# A helical minibinder against a cassava RNase H domain protein

The target, an RNase H type-1 domain-containing protein from Manihot esculenta: MARMKLCCDWLELAREETFLKANVDAAVFPDGFIGVGGVLRSYDGSFVGACQHRLLGYFSPKTAELIAIREVLSWIKRLGYDQIVLESDALTVVKALLSFSTSDFSSFGSLVDYCKSLIAEMNSVSVSFVPRSANSVAHLIARAASTISDRMEWLNTPLQLIVHALMLDFQI

The starting binder, 77 residues long: QSSLSDATKQEIQLIAQILAQALLNAMQNNDSNFVDFAEDFDDDDDDDDDDDDEDSSMEKGIKTMARRLQSLLEMLQ

Backbone model:
């Protein structure tokens, strides 16, 4: 028991340093698609990764946001992270995810229940609301998803290599 | 010599990467969706934009995005 207590103290410190902040947003496009944007940062604000999806479907903005939360949590889980603070600028969606008693039987309510089950499968996920100004990068990623065919992800991709390639080729 | 914080530099780098990837995709795909996305960054009057007579919405969007990307890269020096 004493040796397990020392190990638990070390694991608690590692958990705090491995907690990641995920910002999520969605965009609804007129062509019958939605864009999903997610960005993942360490607790000190350092970039860990980002994901971007273009998905077929005619969805309301709040349903699109919930789809985005599903996609980003699934992506984070596939990366092997399970200690997350998830931030969204959709207050109605955040309230639905935090509620114990307001599941309805709509397609929105079914997605809420699915996201809750996904959160329950992970070790520690909390959900909080942030204003749009604190979610601007996730919003940009979601809007830029209109320019891709399916999905993109960035995991420590060397920014300067991509930018230099564009600068060499760009002048029209 | 830059006085930007590390967190601010990383945010600018991420934004620049998103714009650069969108621009690269537009140059490869000939997709009108880039024009709609690029309009978020363009607040110019159309009178000034007409002086080139190149007048492709795609070419205008590419120029706008490249200018924004170049500005971000200059901040990262």
């Amino acid at each position: 028991m004493a040796r397990m207590k020392l190990c638990c103290d070390w694991l608690e410190l590692a958990r705090e340093e491995t907690f990641l902040k995920a910002n999520v947003d969605a965009a609804v496009f007129p062509d019958g698609f939605i864009g999903v944007g997610g960005v993942l940062r360490s607790y000190d604000g350092s970039f860990v990764g980002a994901c971007q999806h273009r998905l077929l479907g005619y969805f309301s903005p709040k349903t699109a946001e919930l789809i985005a939360i599903r996609e980003v949590l699934s992506w984070i889980k596939r990366l092997g992270y399970d200690q997350i603070v998830l931030e969204s600028d959709a207050l109605t969606v955040v309230k639905a995810l935090l509620s114990f008693s307001t599941s309805d039987f709509s397609s929105f309510g079914s997605l809420v229940d699915y996201c809750k089950s996904l959160i329950a499968e992970m070790n520690s996920v909390s959900v909080s609301f942030v204003p749009r100004s604190a979610n601007s990068v996730a919003h940009l990623i979601a809007r830029a998803a209109s320019t891709i065919s399916d999905r993109m992800e960035w995991l420590n991709t060397p920014l300067q290599l991509i930018v230099h390639a564009l600068m060499l080729d760009f002048q029209i | 010599q830059s006085s930007l914080s590390d967190a601010t530099k990383q945010e600018i780098q991420l934004i620049a990467q998103i714009l650069a990837q969108a621009l690269l995709n537009a140059m490869q795909n000939n997709d009108s969706n880039f024009v709609d996305f690029a309009e978020d960054f363009d607040d110019d009057d159309d009178d000034d934009d007409d002086d080139d007579d190149e007048d492709s919405s795609m070419e205008k969007g590419i120029k706008t995005m490249a200018r924004r990307l170049q500005s971000l890269l200059e901040m990262l020096q």

In the starting model, binder helix 1 lay across a largely hydrophobic target surface that included Val39, Phe47, Val137, Leu140 and Ile141. Helix 2 covered the target's Leu140 to Thr147, and helix 3 reached its Val163 and Phe170. All structures and binding outcomes described here were computed, and none was measured. Each variant was compared with the parent sequence, meaning the best design up to that point.

## Helix 1 and its neighbours in helix 3

L23F+A66E was predicted to be deleterious. Binder Leu23 had rested against target Leu166, while Ala66 had no consistent partner. The variant could not be placed reliably on the target, so the bulkier ring and the added negative charge both remained possible causes. The starting sequence stayed the parent.

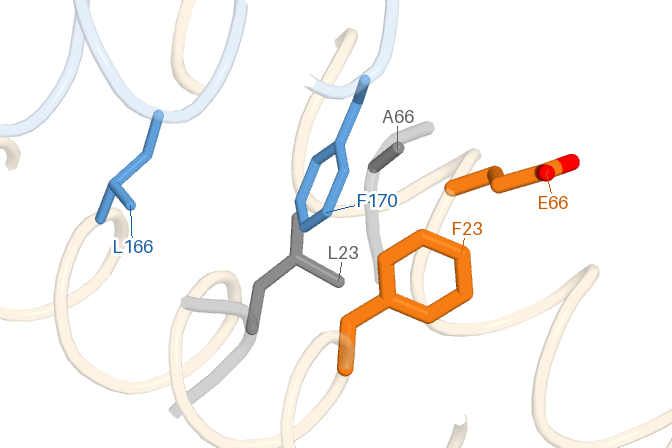
L23F+A66E beside target Leu166 and Phe170, with old side chains in gray, new ones in orange and target residues in blue. Here and below, any dashes link polar atoms that lie close in one sampled model; only those that persist from model to model count as bonds in the text.

With A7P+A66K, predicted affinity was higher, and both changes entered the parent sequence. Neither alanine had held a steady contact. Pro7 now lay against target Gly45, and Lys66 formed a hydrogen bond to the backbone of target Leu168. Binder Gln21 and Ala22 also reached target Ile148, although some contacts with target Leu159 and Thr147 were lost. Proline often suits the start of a helix, and lysine can reach a distant carbonyl, but their contributions could not be separated.

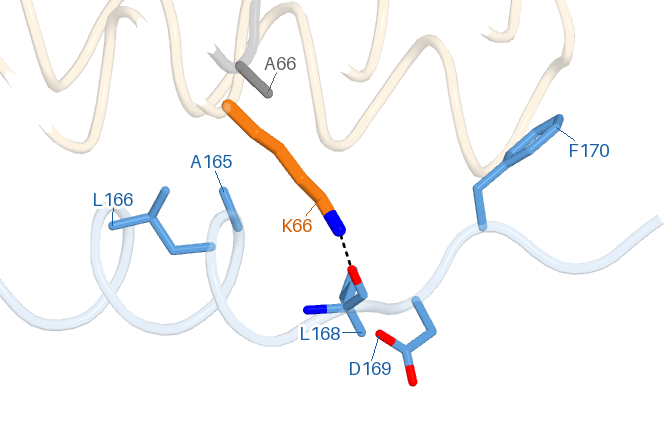
A66K with target Ala165, Leu166, Leu168, Asp169 and Phe170.

P7T+I18F was predicted to be severely damaging and was discarded. In the parent, Pro7 met target Gly45 and Ile18 sat on target Leu140 and Ile141. No dependable model of the new complex emerged. Phenylalanine may have been too large for this patch, though the loss of proline could also have mattered.

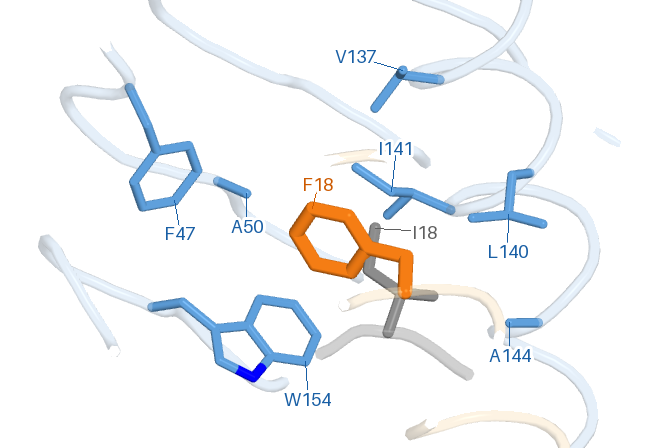
I18F among target Phe47, Val137, Leu140, Ile141 and Trp154.

Predicted affinity was much lower for L24Y+L69M, which was also dropped. Binder Leu24 had lain along target Leu161, His164, Ala165 and Leu168, and binder Leu69 against target Leu166. The variant's placement was uncertain, leaving open whether the broad tyrosine ring, the flexible methionine or both fitted poorly.

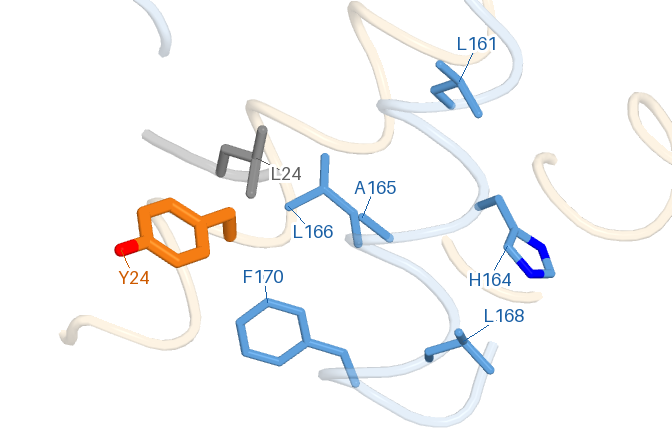
L24Y near target Leu161, His164, Ala165 and Leu168.

## The hydrophobic face and its polar edges

The single change I18V was predicted to be beneficial and was carried forward. Isoleucine had touched target Leu140 and Ile141, whereas valine, one carbon smaller, touched Ile141 and Trp154. Binder Leu14 gained target Ala50, and binder Met27 gained target Asp169. A smaller side chain probably let the helix settle more comfortably, an interpretation consistent with the earlier result for the variant containing Phe18.

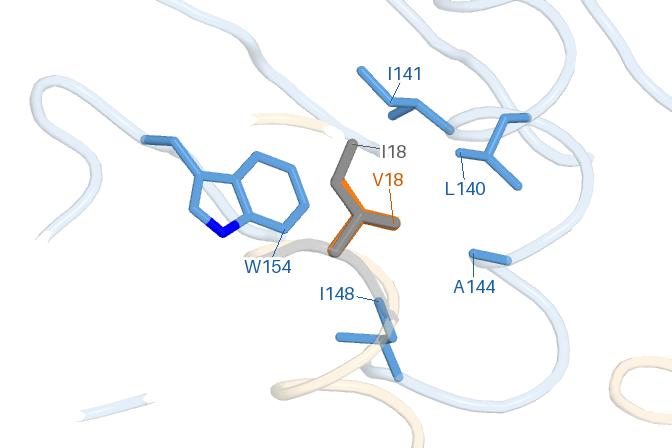
I18V with target Leu140, Ile141, Ala144, Ile148 and Trp154.

Q10M+I15L was predicted to be strongly deleterious, and the parent was retained. Binder Gln10 had lain against target Ser46 and Phe47, hydrogen bonding to the latter's backbone, while Ile15 covered target Val137 and Leu140. The variant gave no trustworthy bound arrangement. Methionine lacks glutamine's amide and leucine branches differently from isoleucine, so either a polar link or a close fit may have been lost.

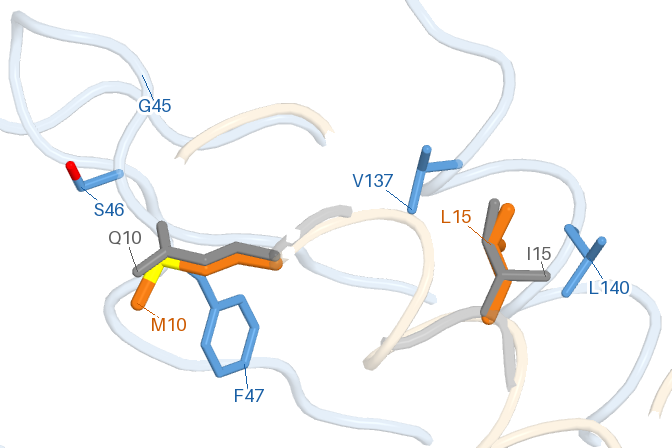
Q10M+I15L beside target Gly45, Ser46, Phe47, Val137 and Leu140.

For E11Y+D40L, predicted affinity was lower, and neither change was kept. Binder Glu11 and Asp40 had formed salt bridges with target Arg41 and Arg143, respectively. Tyr11 still hydrogen bonded to Arg41 and Leu40 still touched Arg143, but neither offered a complementary charge. Contacts from binder positions 11 and 14 to target Val137 also disappeared. The arginines seemed to prefer acidic partners, although neither bridge was tested alone.

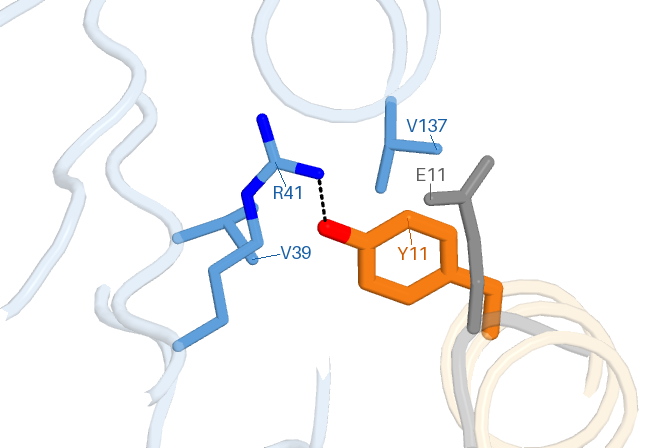
E11Y with target Val39, Arg41 and Val137.

F34D alone was predicted to be highly damaging and was rejected. Binder Phe34 had leaned on target Thr147, and with aspartate there the complex could no longer be modelled with confidence. A short, charged side chain presumably could not replace the ring's nonpolar surface, which may also have supported the binder's own fold.

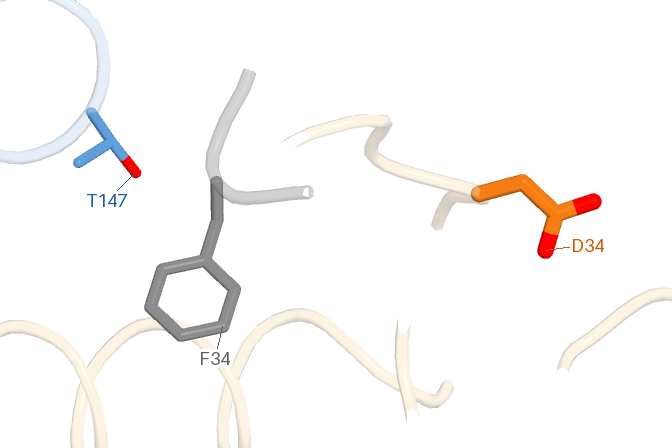
F34D near target Thr147, with the variant superimposed on the parent's bound position.

## The periphery of the interface

T8A+L24R was predicted to be advantageous, and the variant became the parent sequence. Binder position 8 made no steady contact as either residue. Leu24 had touched target Leu161, His164 and Ala165, whereas Arg24 formed a salt bridge with target Asp169 and lay against Phe170. Binder Ala20 also gained that ring, and binder Leu19 met target Leu140, while Leu14 lost target Val137 and Thr157. Arginine's long chain and charged tip plausibly suited neighbouring aromatic and acidic residues, but alanine may have contributed by favoring the helix.

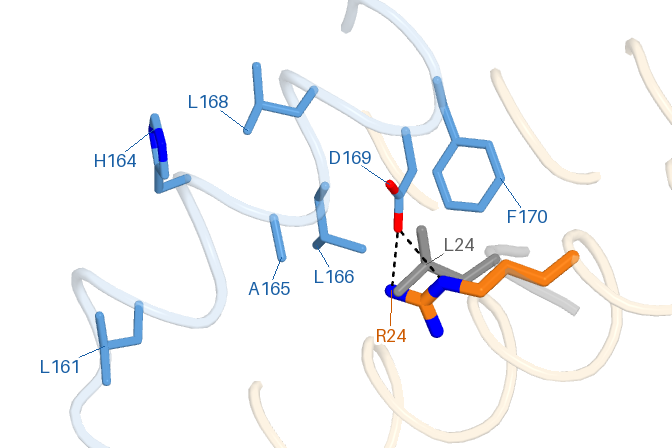
L24R with target Leu161, His164, Ala165, Asp169 and Phe170.

D45G+E74R was predicted to be neutral, so the parent stood. Neither binder position, 45 in the acidic loop or 74 in helix 3, engaged the target consistently before or after. That probably explained why a sizeable shift in charge made so little difference.

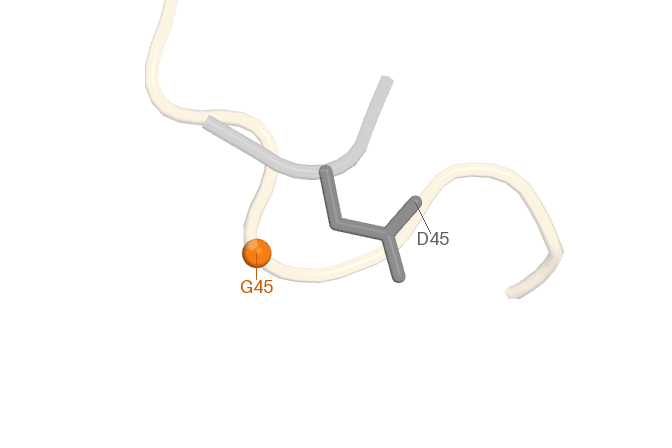
D45G, with no target residue close enough to be drawn.

## The central patch and helix 2

Predicted affinity was far lower with L14V+N33D, and the pair was set aside. Binder Leu14 had reached target Val39, Phe47, Ala50 and Trp154. The shorter valine kept Phe47 and Trp154 and picked up Ile141, but lost Val39 and Ala50. Binder Asn33 had hydrogen bonded to the backbone of target Ser146, whereas Asp33 only grazed target Phe29, Pro30 and Arg143. Reduced hydrophobic reach and the loss of an amide donor were both credible explanations.

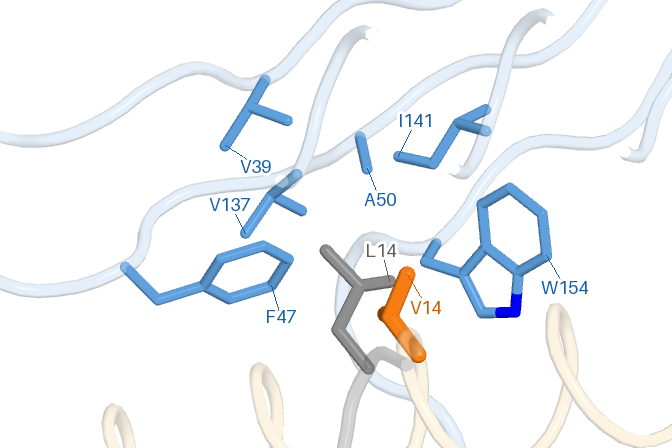
L14V among target Val39, Phe47, Ala50, Ile141 and Trp154.

F37W was predicted to be markedly deleterious and was not adopted. Binder Phe37 had spanned target Leu140, Arg143, Ala144 and Thr147. Tryptophan retained Arg143 and Ala144 and added a hydrogen bond to the Leu140 backbone, but no longer packed against Leu140 or Thr147. Binder Leu19 and Met27 also lost target Leu140 and Phe170, respectively, while other contacts formed. The larger ring apparently disturbed the fit by more than a hydrogen bond could repay.

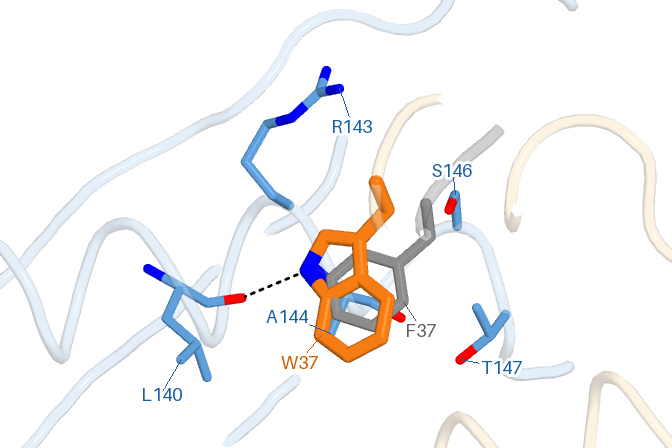
F37W with target Leu140, Arg143, Ala144, Ser146 and Thr147.

## The target's C-terminal region and the length of helix 1

R24K was predicted to be tolerated, with no clear gain, and arginine stayed. Lys24 kept the contact with target Phe170 but lacked the salt bridge to target Asp169. That bridge therefore seemed dispensable, and a long, basic side chain lying against the ring may have been sufficient.

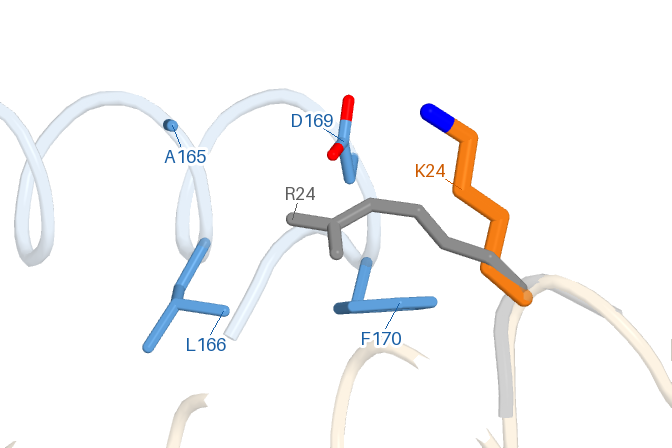
R24K beside target Ala165, Leu166, Asp169 and Phe170.

Q10N+R24L had lower predicted affinity and left the parent in place. The shorter Asn10 lost glutamine's hydrogen bond to the target Phe47 backbone and only brushed target Gly45 and Ser46. Leu24 left target Asp169 and Phe170 and returned to Leu161, His164 and Ala165, while binder Leu14 lost target Trp154. The result fitted a preference for glutamine at 10 and a long, basic residue at 24, without isolating either.

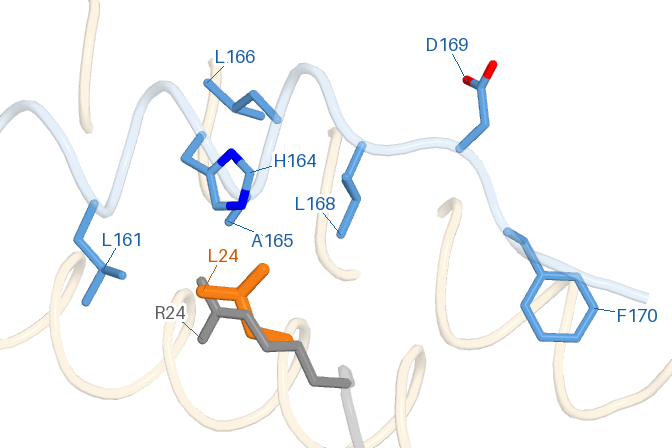
R24L with target Leu161, His164, Ala165, Asp169 and Phe170.

L19I+Q70L was predicted to be damaging and was not kept. Binder Leu19 had touched target Leu140, but isoleucine held no steady contact. Position 70 met target Ile172 as either glutamine or leucine. Branching nearer the backbone may have cost position 19 its reach, and new contacts from binder Leu73 and Leu76 to target Met167 and Val163 evidently did not compensate.

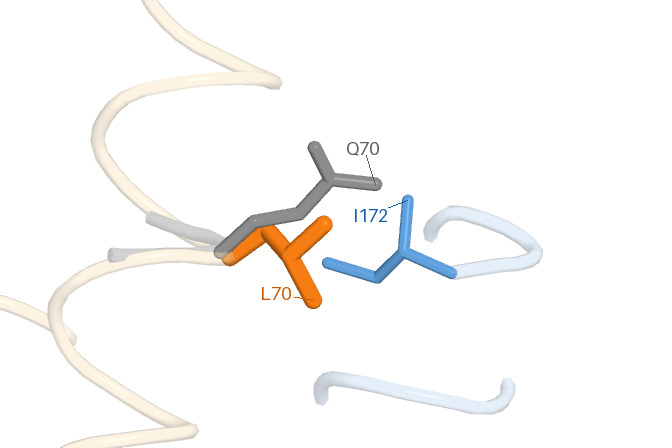
Q70L next to target Ile172.

## The interface as a whole

The best design carried A7P+T8A+I18V+L24R+A66K. Its predicted affinity was far higher than that of the starting binder, and its interface was modelled with confidence, although the Lys66 hydrogen bond was no longer among the steady contacts.

Its sequence: QSSLSDPAKQEIQLIAQVLAQALRNAMQNNDSNFVDFAEDFDDDDDDDDDDDDEDSSMEKGIKTMKRRLQSLLEMLQ

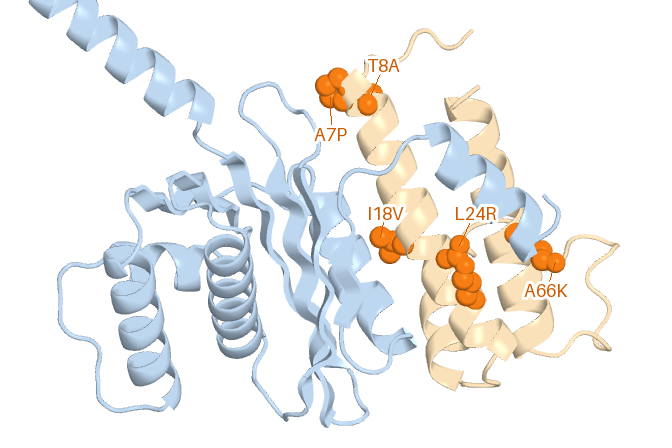
The final complex, with the target in pale blue, the binder in pale orange and side chains that differ from the start as orange spheres.

The predictions favored closely sized nonpolar side chains at the centre. Single changes gave the clearest evidence: valine at binder position 18 against target Ile141 and Trp154, phenylalanine at 34 against Thr147, and phenylalanine at 37 across Leu140 to Thr147. Paired changes suggested keeping binder Leu14 by target Val39 and Phe47, Ile15 and Leu19 by target Leu140, and Leu23 and Leu69 by target Phe170.

Around this centre, again from paired changes, the predictions favored binder Glu11 and Asp40 opposite target Arg41 and Arg143, the amides of binder Gln10 and Asn33 at the target backbone, and Pro7 by target Gly45. Arginine and lysine served about equally at binder position 24, beside target Phe170.

The models argued against a larger ring at binder position 37 and an acid at 34. Less directly, they discouraged aromatic residues at 18, 23 and 24, shorter side chains at 10 and 14, and removing the acids that faced the target's arginines.